Q: The target is a DUF4252 domain-containing protein from Bacteroidota, possibly just one domain of it: MIRKLLISLTLLFVISSATIAQESLTLTLATFNKWSKVVSNTGFPLTESFNDGKVEYRAKFMLSMEKAFIVRVTPLSSFESLISTLHNFERYLWNGYNVVYGNVNNTTFLIIEVPENKLIFSIKVEEKMKKLDLEELAENVKFRQLKPVAAPVKK

The starting design is a 79-residue minibinder: SRRRRPLSPENERRLDAIADRALRRYRERGGSAEEAELGRRFFRGARGFSARLVERLFPRSLPVTEDDRRFFFAALARQ

Predicted structure:
């Protein structure tokens, strides 16, 4: 019983890819990989990456020699389903974005609805971090640059 | 509200020197080249963060003198 609840809380990032009916990401893997290289070059070395077709892209970056953060990108349609499984979280507006911040045990997350890019941008760290710290991290990794690529149009 | 100011060229050079000294000492004490490269990347990225966040993330294993640490965080706070 309790383990199912804990799994539900800790698997927010995992279960969204497996069981929830989802629209596909319009962001291409190529654009996600290019973005992750930009992040790596700004001082957050990329150490792991993963993709699950058009449902989820993930990247793990080093914050420092000892600490890391995980970014996940999922389709925009997943936002309400993701937050509906959470307990003890804060939902608020930040720079015009709908955002969810939570701290569960030794894990902190920030989930940002990015409608202009048709995606959900999430950061997770395996330690307690303040809301302002994760907001600053999101700004510094330039989460807005994860844009769908439009096909060139010739007249 | 206003964006962070860029560091002066002199401050940039001094921050680079602090990083180089700390990473050299790390290597001399048996730290791996791979870990030292992570440290160098941290020093590079730190200039994009507030002093408060950098202080929270600062690697405990880096041998930075008190004077160098003081200058480093003062420079970040002036950004």
């Amino acid at each position: 019983m309790i383990r199912k609840l804990l799994i539900s809380l800790t698997l927010l990032f995992v279960i969204s890819s497996a069981t929830i009916a989802q629209e596909s990401l319009t962001l291409t893997l190529a654009t996600f990989n290019k973005w992750s290289k930009v992040v790596s070059n700004t001082g957050f070395p990329l150490t792991e990456s993963f993709n699950d077709g058009k449902v989820e892209y993930r990247a793990k970056f080093m914050l420092s020699m000892e600490k890391a953060f995980i970014v996940r990108v999922t389709p925009l349609s997943s936002f309400e389903s993701l937050i509906s499984t959470l307990h003890n979280f804060e939902r608020y507006l930040w720079n015009g974005y709908n955002v969810v911040y939570g701290n569960v045990n030794n894990t902190t997350f920030l989930i940002i609805e990015v409608p202009e890019n048709k995606l959900i941008f999430s950061i997770k760290v395996e330690e307690k971090m303040k809301k302002l710290d994760l907001e600053e991290l999101a700004e510094n990794v330039k989460f807005r640059q994860l844009k769908p690529v439009a096909a060139p149009v010739k007249k | 509200s206003r964006r962070r100011r860029p560091l002066s060229p002199e401050n940039e050079r001094r921050l680079d020197a602090i990083a180089d000294r700390a990473l050299r000492r790390y290597r001399e004490r048996g730290g791996s080249a791979e870990e030292a490269e992570l440290g160098r990347r941290f020093f590079r990225g730190a200039r994009g963060f507030s002093a408060r966040l950098v202080e929270r993330l600062f690697p405990r294993s880096l041998p930075v003198t008190e004077d160098d640490r003081r200058f480093f965080f003062a420079a970040l706070a002036r950004q």

Where do they meet?

A: The site combines the target's Ser40 to Pro45 stretch, a mostly loop segment from Met62 to Lys67, and a helix carrying Asp133, Glu136 and Asn140. All structures and binding changes here are computed, not measured.

Q: The first round is R41L+P59H. Binder Arg41 hydrogen-bonds to target Ser40 and rests on Pro45, while binder Pro59 lies against Met65. What happens?

A: The pair scores far below the starting design, which remains the incumbent. No reliable pose emerges, and either replacement could be responsible.

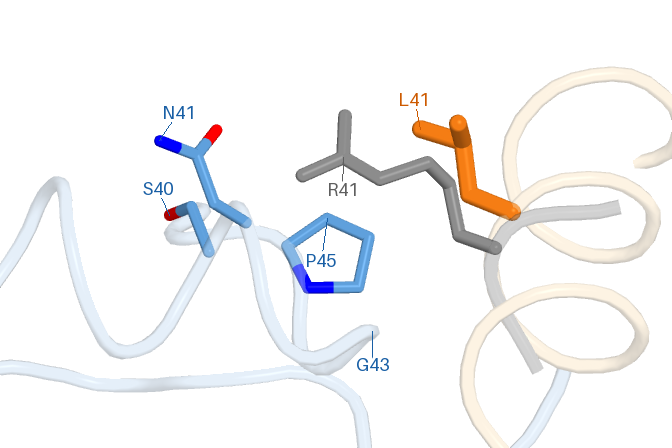
R41L near target Ser40 and Pro45, with the old side chain gray, the new one orange and target residues blue. The close-ups each come from a single predicted structure, whose polar contacts are dashed; the text follows the consensus of the predictions, so the two can differ.

Q: What about G48R, where the binder's glycine backbone hydrogen-bonds to target Asn140?

A: It is predicted to diminish binding. Its placement is uncertain, but such a close backbone approach may leave little room for arginine.

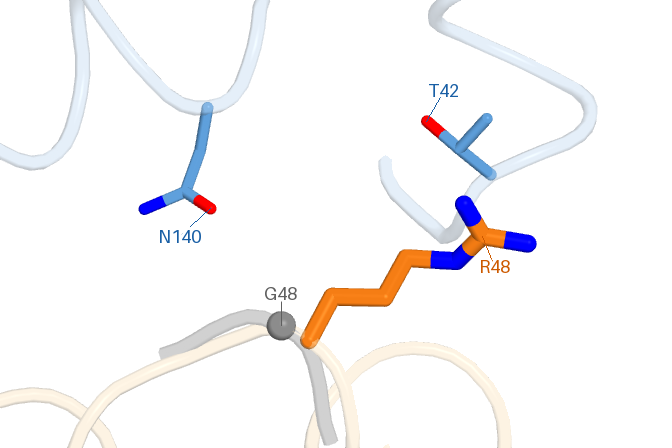
G48R beside target Thr42 and Asn140.

Q: R41T+G45H alters Arg41 again, along with a binder glycine that grazes target Thr42 and Gly43. How does it fare?

A: It is inferior by the score, with no dependable geometry. Lost hydrogen bonds or crowding by histidine are both possible.

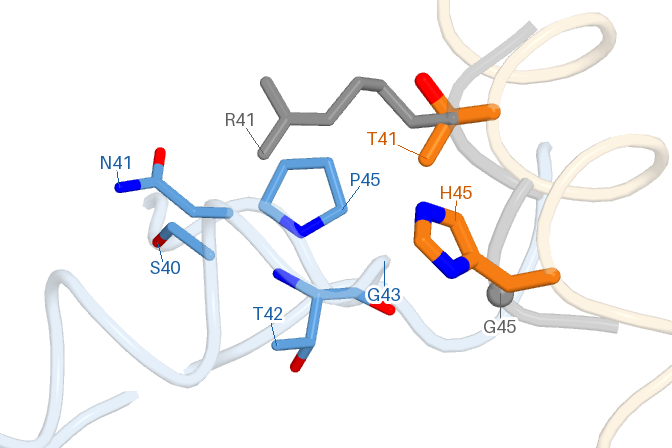
R41T+G45H along target Ser40 to Gly43 and Pro45.

Q: Binder Phe49 sits against target Phe44, Glu136, Leu137 and Asn140. What does F49L do?

A: It is predicted to boost binding and becomes the incumbent. Leucine keeps only Phe44 and Asn140, so a smaller hydrophobic side chain may fit more comfortably than the ring.

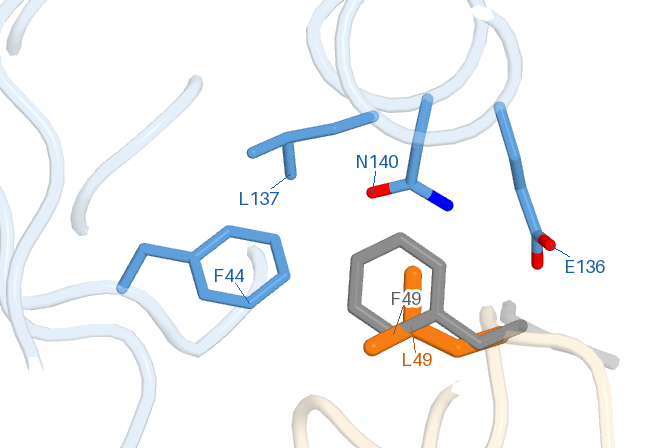
F49L among target Phe44, Glu136, Leu137 and Asn140.

Q: And Y26I+L38T? Both binder residues contact target Met65, and Leu38 also reaches Pro45 and Met62.

A: This is predicted to be very damaging. The binding mode is unresolved, though shorter side chains would plausibly cover this nonpolar patch less well.

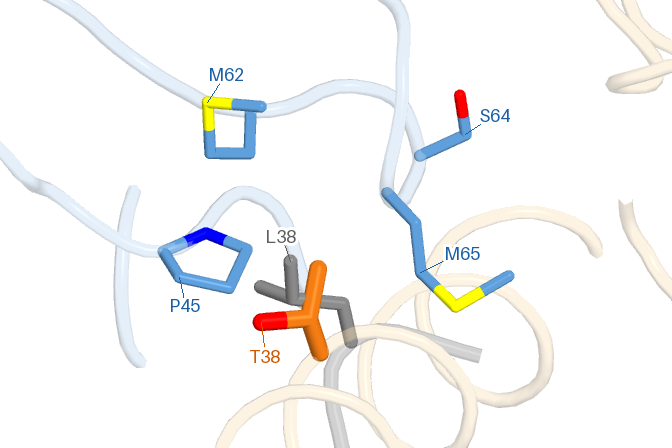
L38T near target Pro45, Met62 and Met65.

Q: L57F replaces the binder leucine resting on target Leu63. What is the result?

A: It scores far below the incumbent. There is no trustworthy pose to inspect, but a rigid ring may be too bulky here.

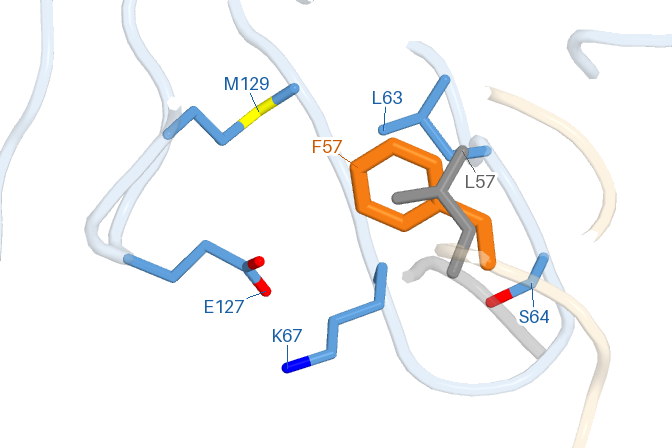
L57F near target Leu63, Ser64 and Lys67.

Q: Binder Glu35 only brushes target Met65. Does E35D matter?

A: It is predicted to be tolerated, scoring about level, so the incumbent stays. Aspartate keeps both the charge and the faint contact.

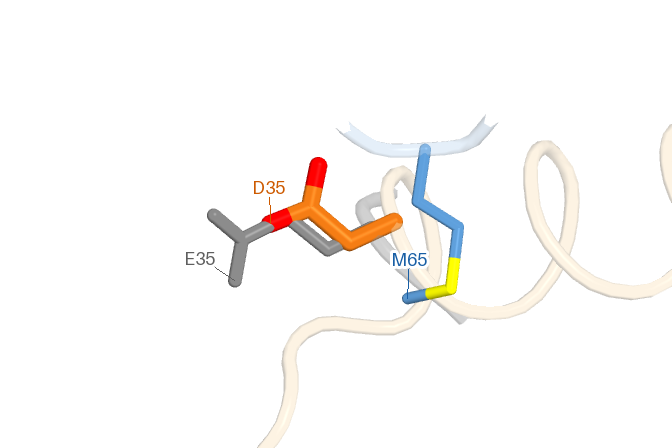
E35D beside target Met65.

Q: Next is R41Q+R78A. In the incumbent, binder Arg41 just leans on target Pro45, and binder Arg78 has no lasting contact. What follows?

A: The pair is superior by the score, and both join Leu49 in the incumbent. Gln41 still leans on Pro45, and Ala78 remains uninvolved. Shedding positive charge might help, but the contacts do not explain the gain or assign it to either replacement.

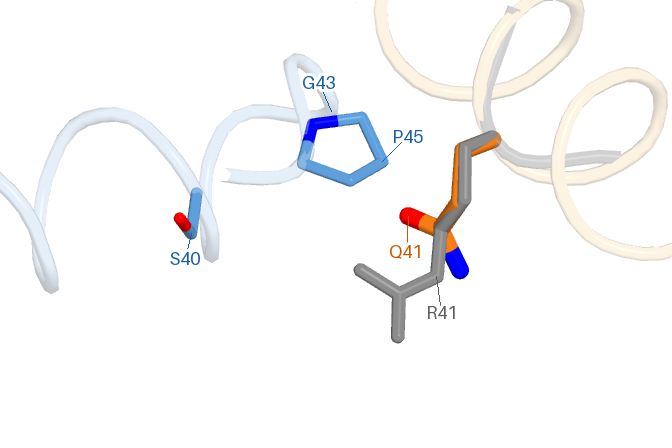
R41Q near target Ser40, Gly43 and Pro45.

Q: E35K+F42W changes the glutamate skimming target Met65 and the binder phenylalanine lying on Ser64. How does that compare?

A: It is far inferior by the score. Yet Lys35 now presses on Met65, Trp42 keeps Ser64 and hydrogen-bonds to the Leu63 backbone, and binder Arg56 gains a salt bridge to Glu127. Binder Leu38 loses Met65, suggesting that the new contacts disturb more useful packing.

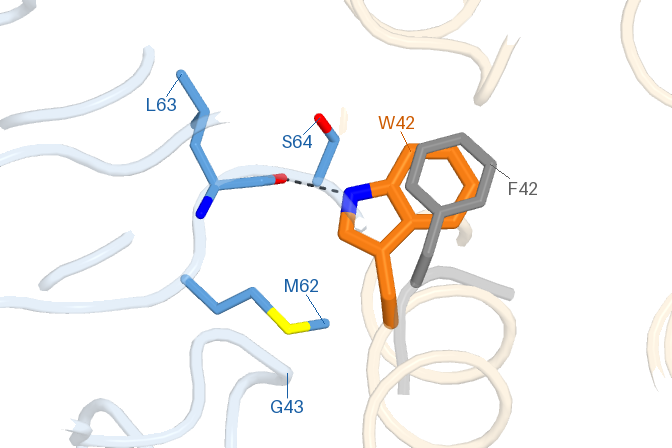
F42W beside target Met62, Leu63 and Ser64.

Q: Binder Leu53 lies across target Asp133 and Glu136. What of L53Y?

A: The prediction is greatly diminished binding, without a settled pose. Tyrosine may be too large to lie against this helix.

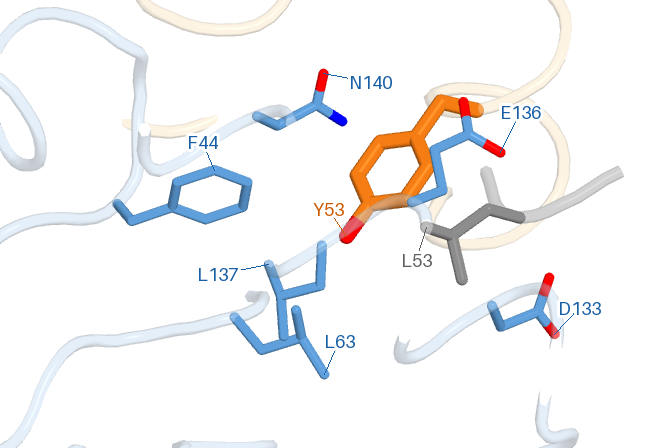
L53Y near target Asp133, Glu136 and Leu137.

Q: E35H returns to the binder glutamate at the edge of target Met65. What does it do alone?

A: It scores far below the incumbent, although histidine makes the same glancing contact. The contacts offer no explanation. Since aspartate is tolerated and the lysine-containing pair is not, negative charge may matter here.

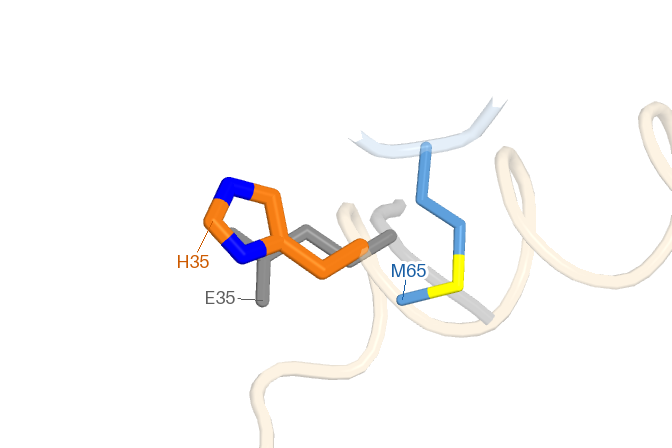
E35H beside target Met65.

Q: R52G+P59S replaces the binder arginine salt-bridged to target Asp133 and Glu136, and the proline on Met65. What is predicted?

A: The pair is predicted to be severely damaging, and its docking is unclear. Glycine in a helix and the loss of a loop proline could each loosen the binder.

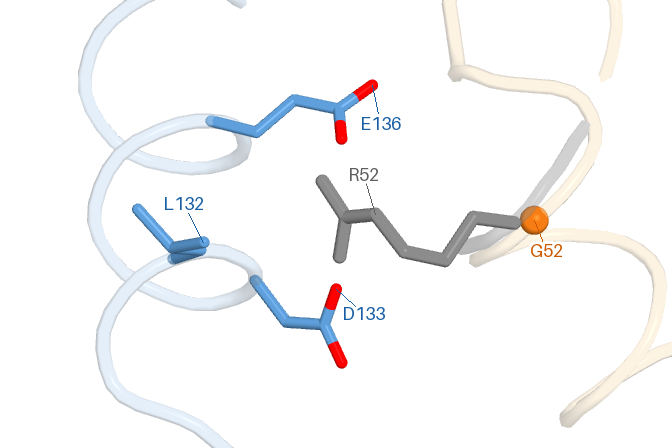
R52G near target Leu132, Asp133 and Glu136.

Q: And R52H by itself, at those same salt bridges?

A: The score is essentially unchanged, and the incumbent keeps arginine. His52 merely grazes Asp133, and binder Arg56 also loses a salt bridge to that residue. These charge pairs therefore seem dispensable, so their loss alone is unlikely to explain the previous round.

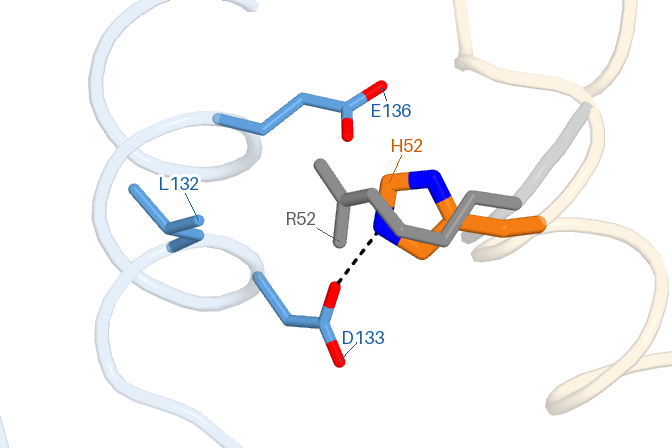
R52H near target Leu132, Asp133 and Glu136.

Q: Binder Leu49 contacts target Phe44 and Asn140, and Pro59 contacts Met65. How does L49Y+P59V do?

A: It is much inferior by the score and cannot be placed with confidence. Tyrosine restores aromatic bulk where leucine outscores phenylalanine, but losing the proline could also contribute.

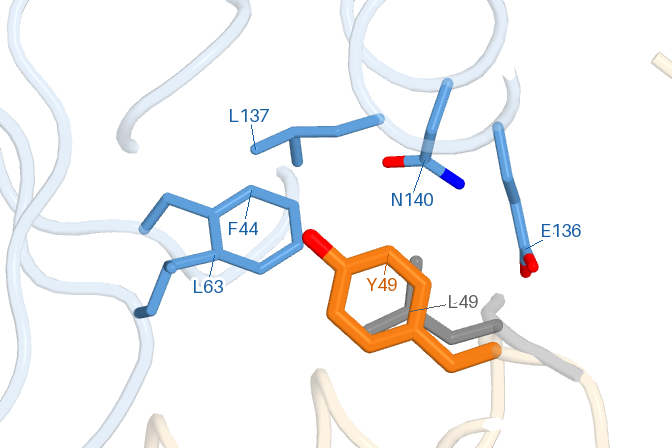
L49Y laid onto the earlier design's pose, near target Phe44, Glu136 and Asn140.

Q: L49Y+S50H pairs that tyrosine with a change at binder Ser50, whose backbone and side chain hydrogen-bond to target Glu136. What then?

A: This is predicted to diminish binding sharply, again with an uncertain arrangement. Tyrosine is common to both pairs and so is suspect, but histidine also removes the serine hydroxyl.

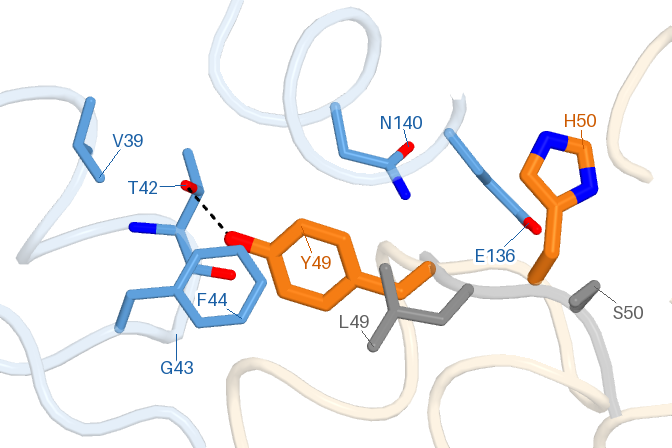
L49Y+S50H near target Phe44, Glu136 and Asn140.

Q: Binder Arg44 hydrogen-bonds to the backbone of target Asn41. What does R44E bring?

A: It scores below the incumbent. Glutamate makes no persistent target contact, probably because it cannot donate a hydrogen bond to a backbone carbonyl.

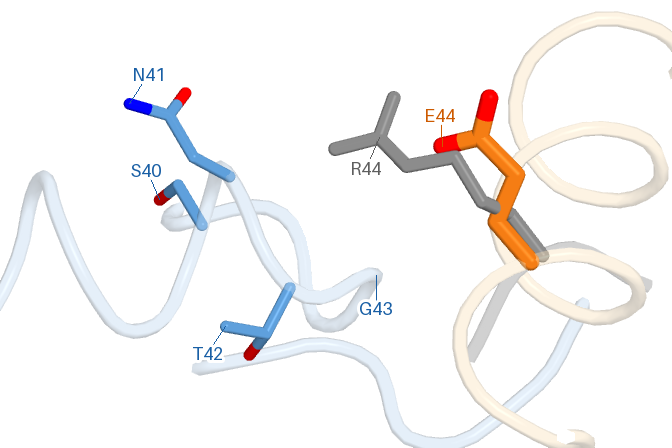
R44E beside target Ser40 to Gly43.

Q: And R44K, at the same link to target Asn41?

A: It is predicted to be advantageous and enters the incumbent. Lysine preserves the hydrogen bond and also settles against Thr42 and Gly43. A slimmer donor seems to follow this surface more closely.

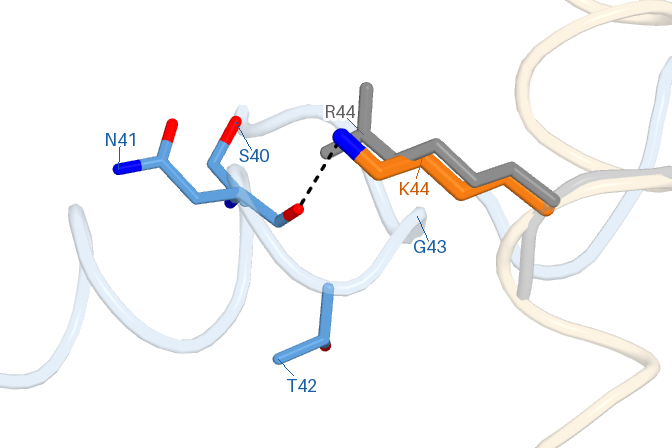
R44K beside target Ser40 to Gly43.

Q: Binder Gly39 has only marginal contact with target Met65. What comes of G39L?

A: It is predicted to be highly damaging. Leucine does pack against Met65, so the contacts leave the loss unexplained, though the added bulk may strain neighboring packing.

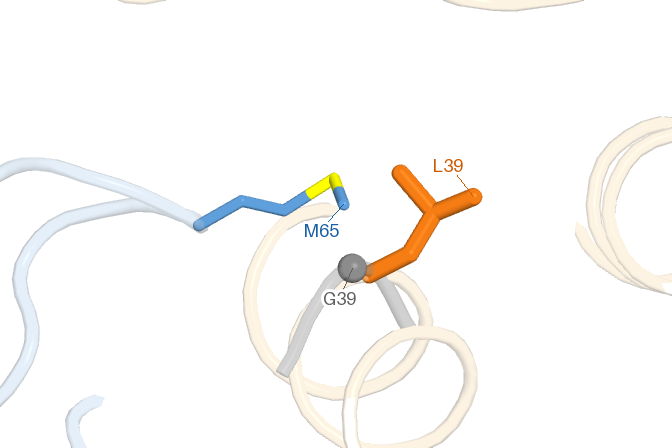
G39L beside target Met65.

Q: Which design is best overall?

A: The one carrying R41Q+R44K+F49L+R78A, which scores far above the start and has a confidently predicted interface: SRRRRPLSPENERRLDAIADRALRRYRERGGSAEEAELGRQFFKGARGLSARLVERLFPRSLPVTEDDRRFFFAALAAQ

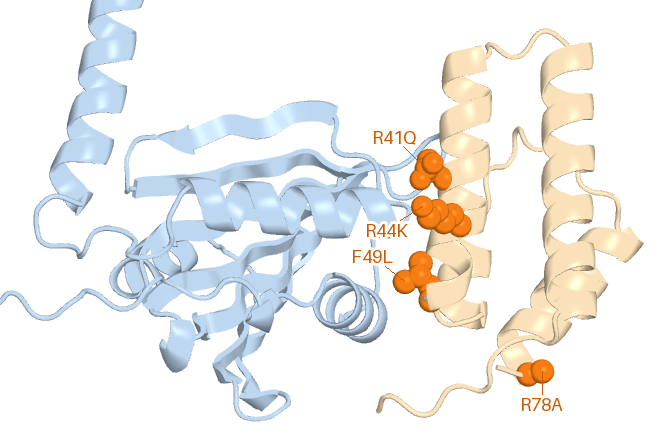
The whole final complex, with the target pale blue, the binder pale orange and side chains that differ from the start as orange spheres.

Q: What does this target want from a binder?

A: The predictions favor nonpolar cover of target Met65 by binder Tyr26, Leu38, Pro59 and Leu62, with Phe42 on Ser64, although these are tested only in pairs or not at all. Leucine suits binder positions 49, 53 and 57, facing target Phe44, the Asp133 and Glu136 helix, and Leu63 respectively. Aromatic alternatives score lower.

Among polar contacts, the predictions favor a slim donor such as Lys44 for the target's Asn41 backbone. The best design also keeps binder Gly48 bonded to Asn140, Ser50 to Glu136 and Ser61 to Glu66. Gln41 on target Pro45 is supported only together with Ala78, and the Arg52 salt bridges appear optional.

They disfavor large side chains at binder Gly39 and Gly48, glutamate at 44, and histidine in place of an acid at 35. At this site, additional contacts do not reliably mean better predicted binding.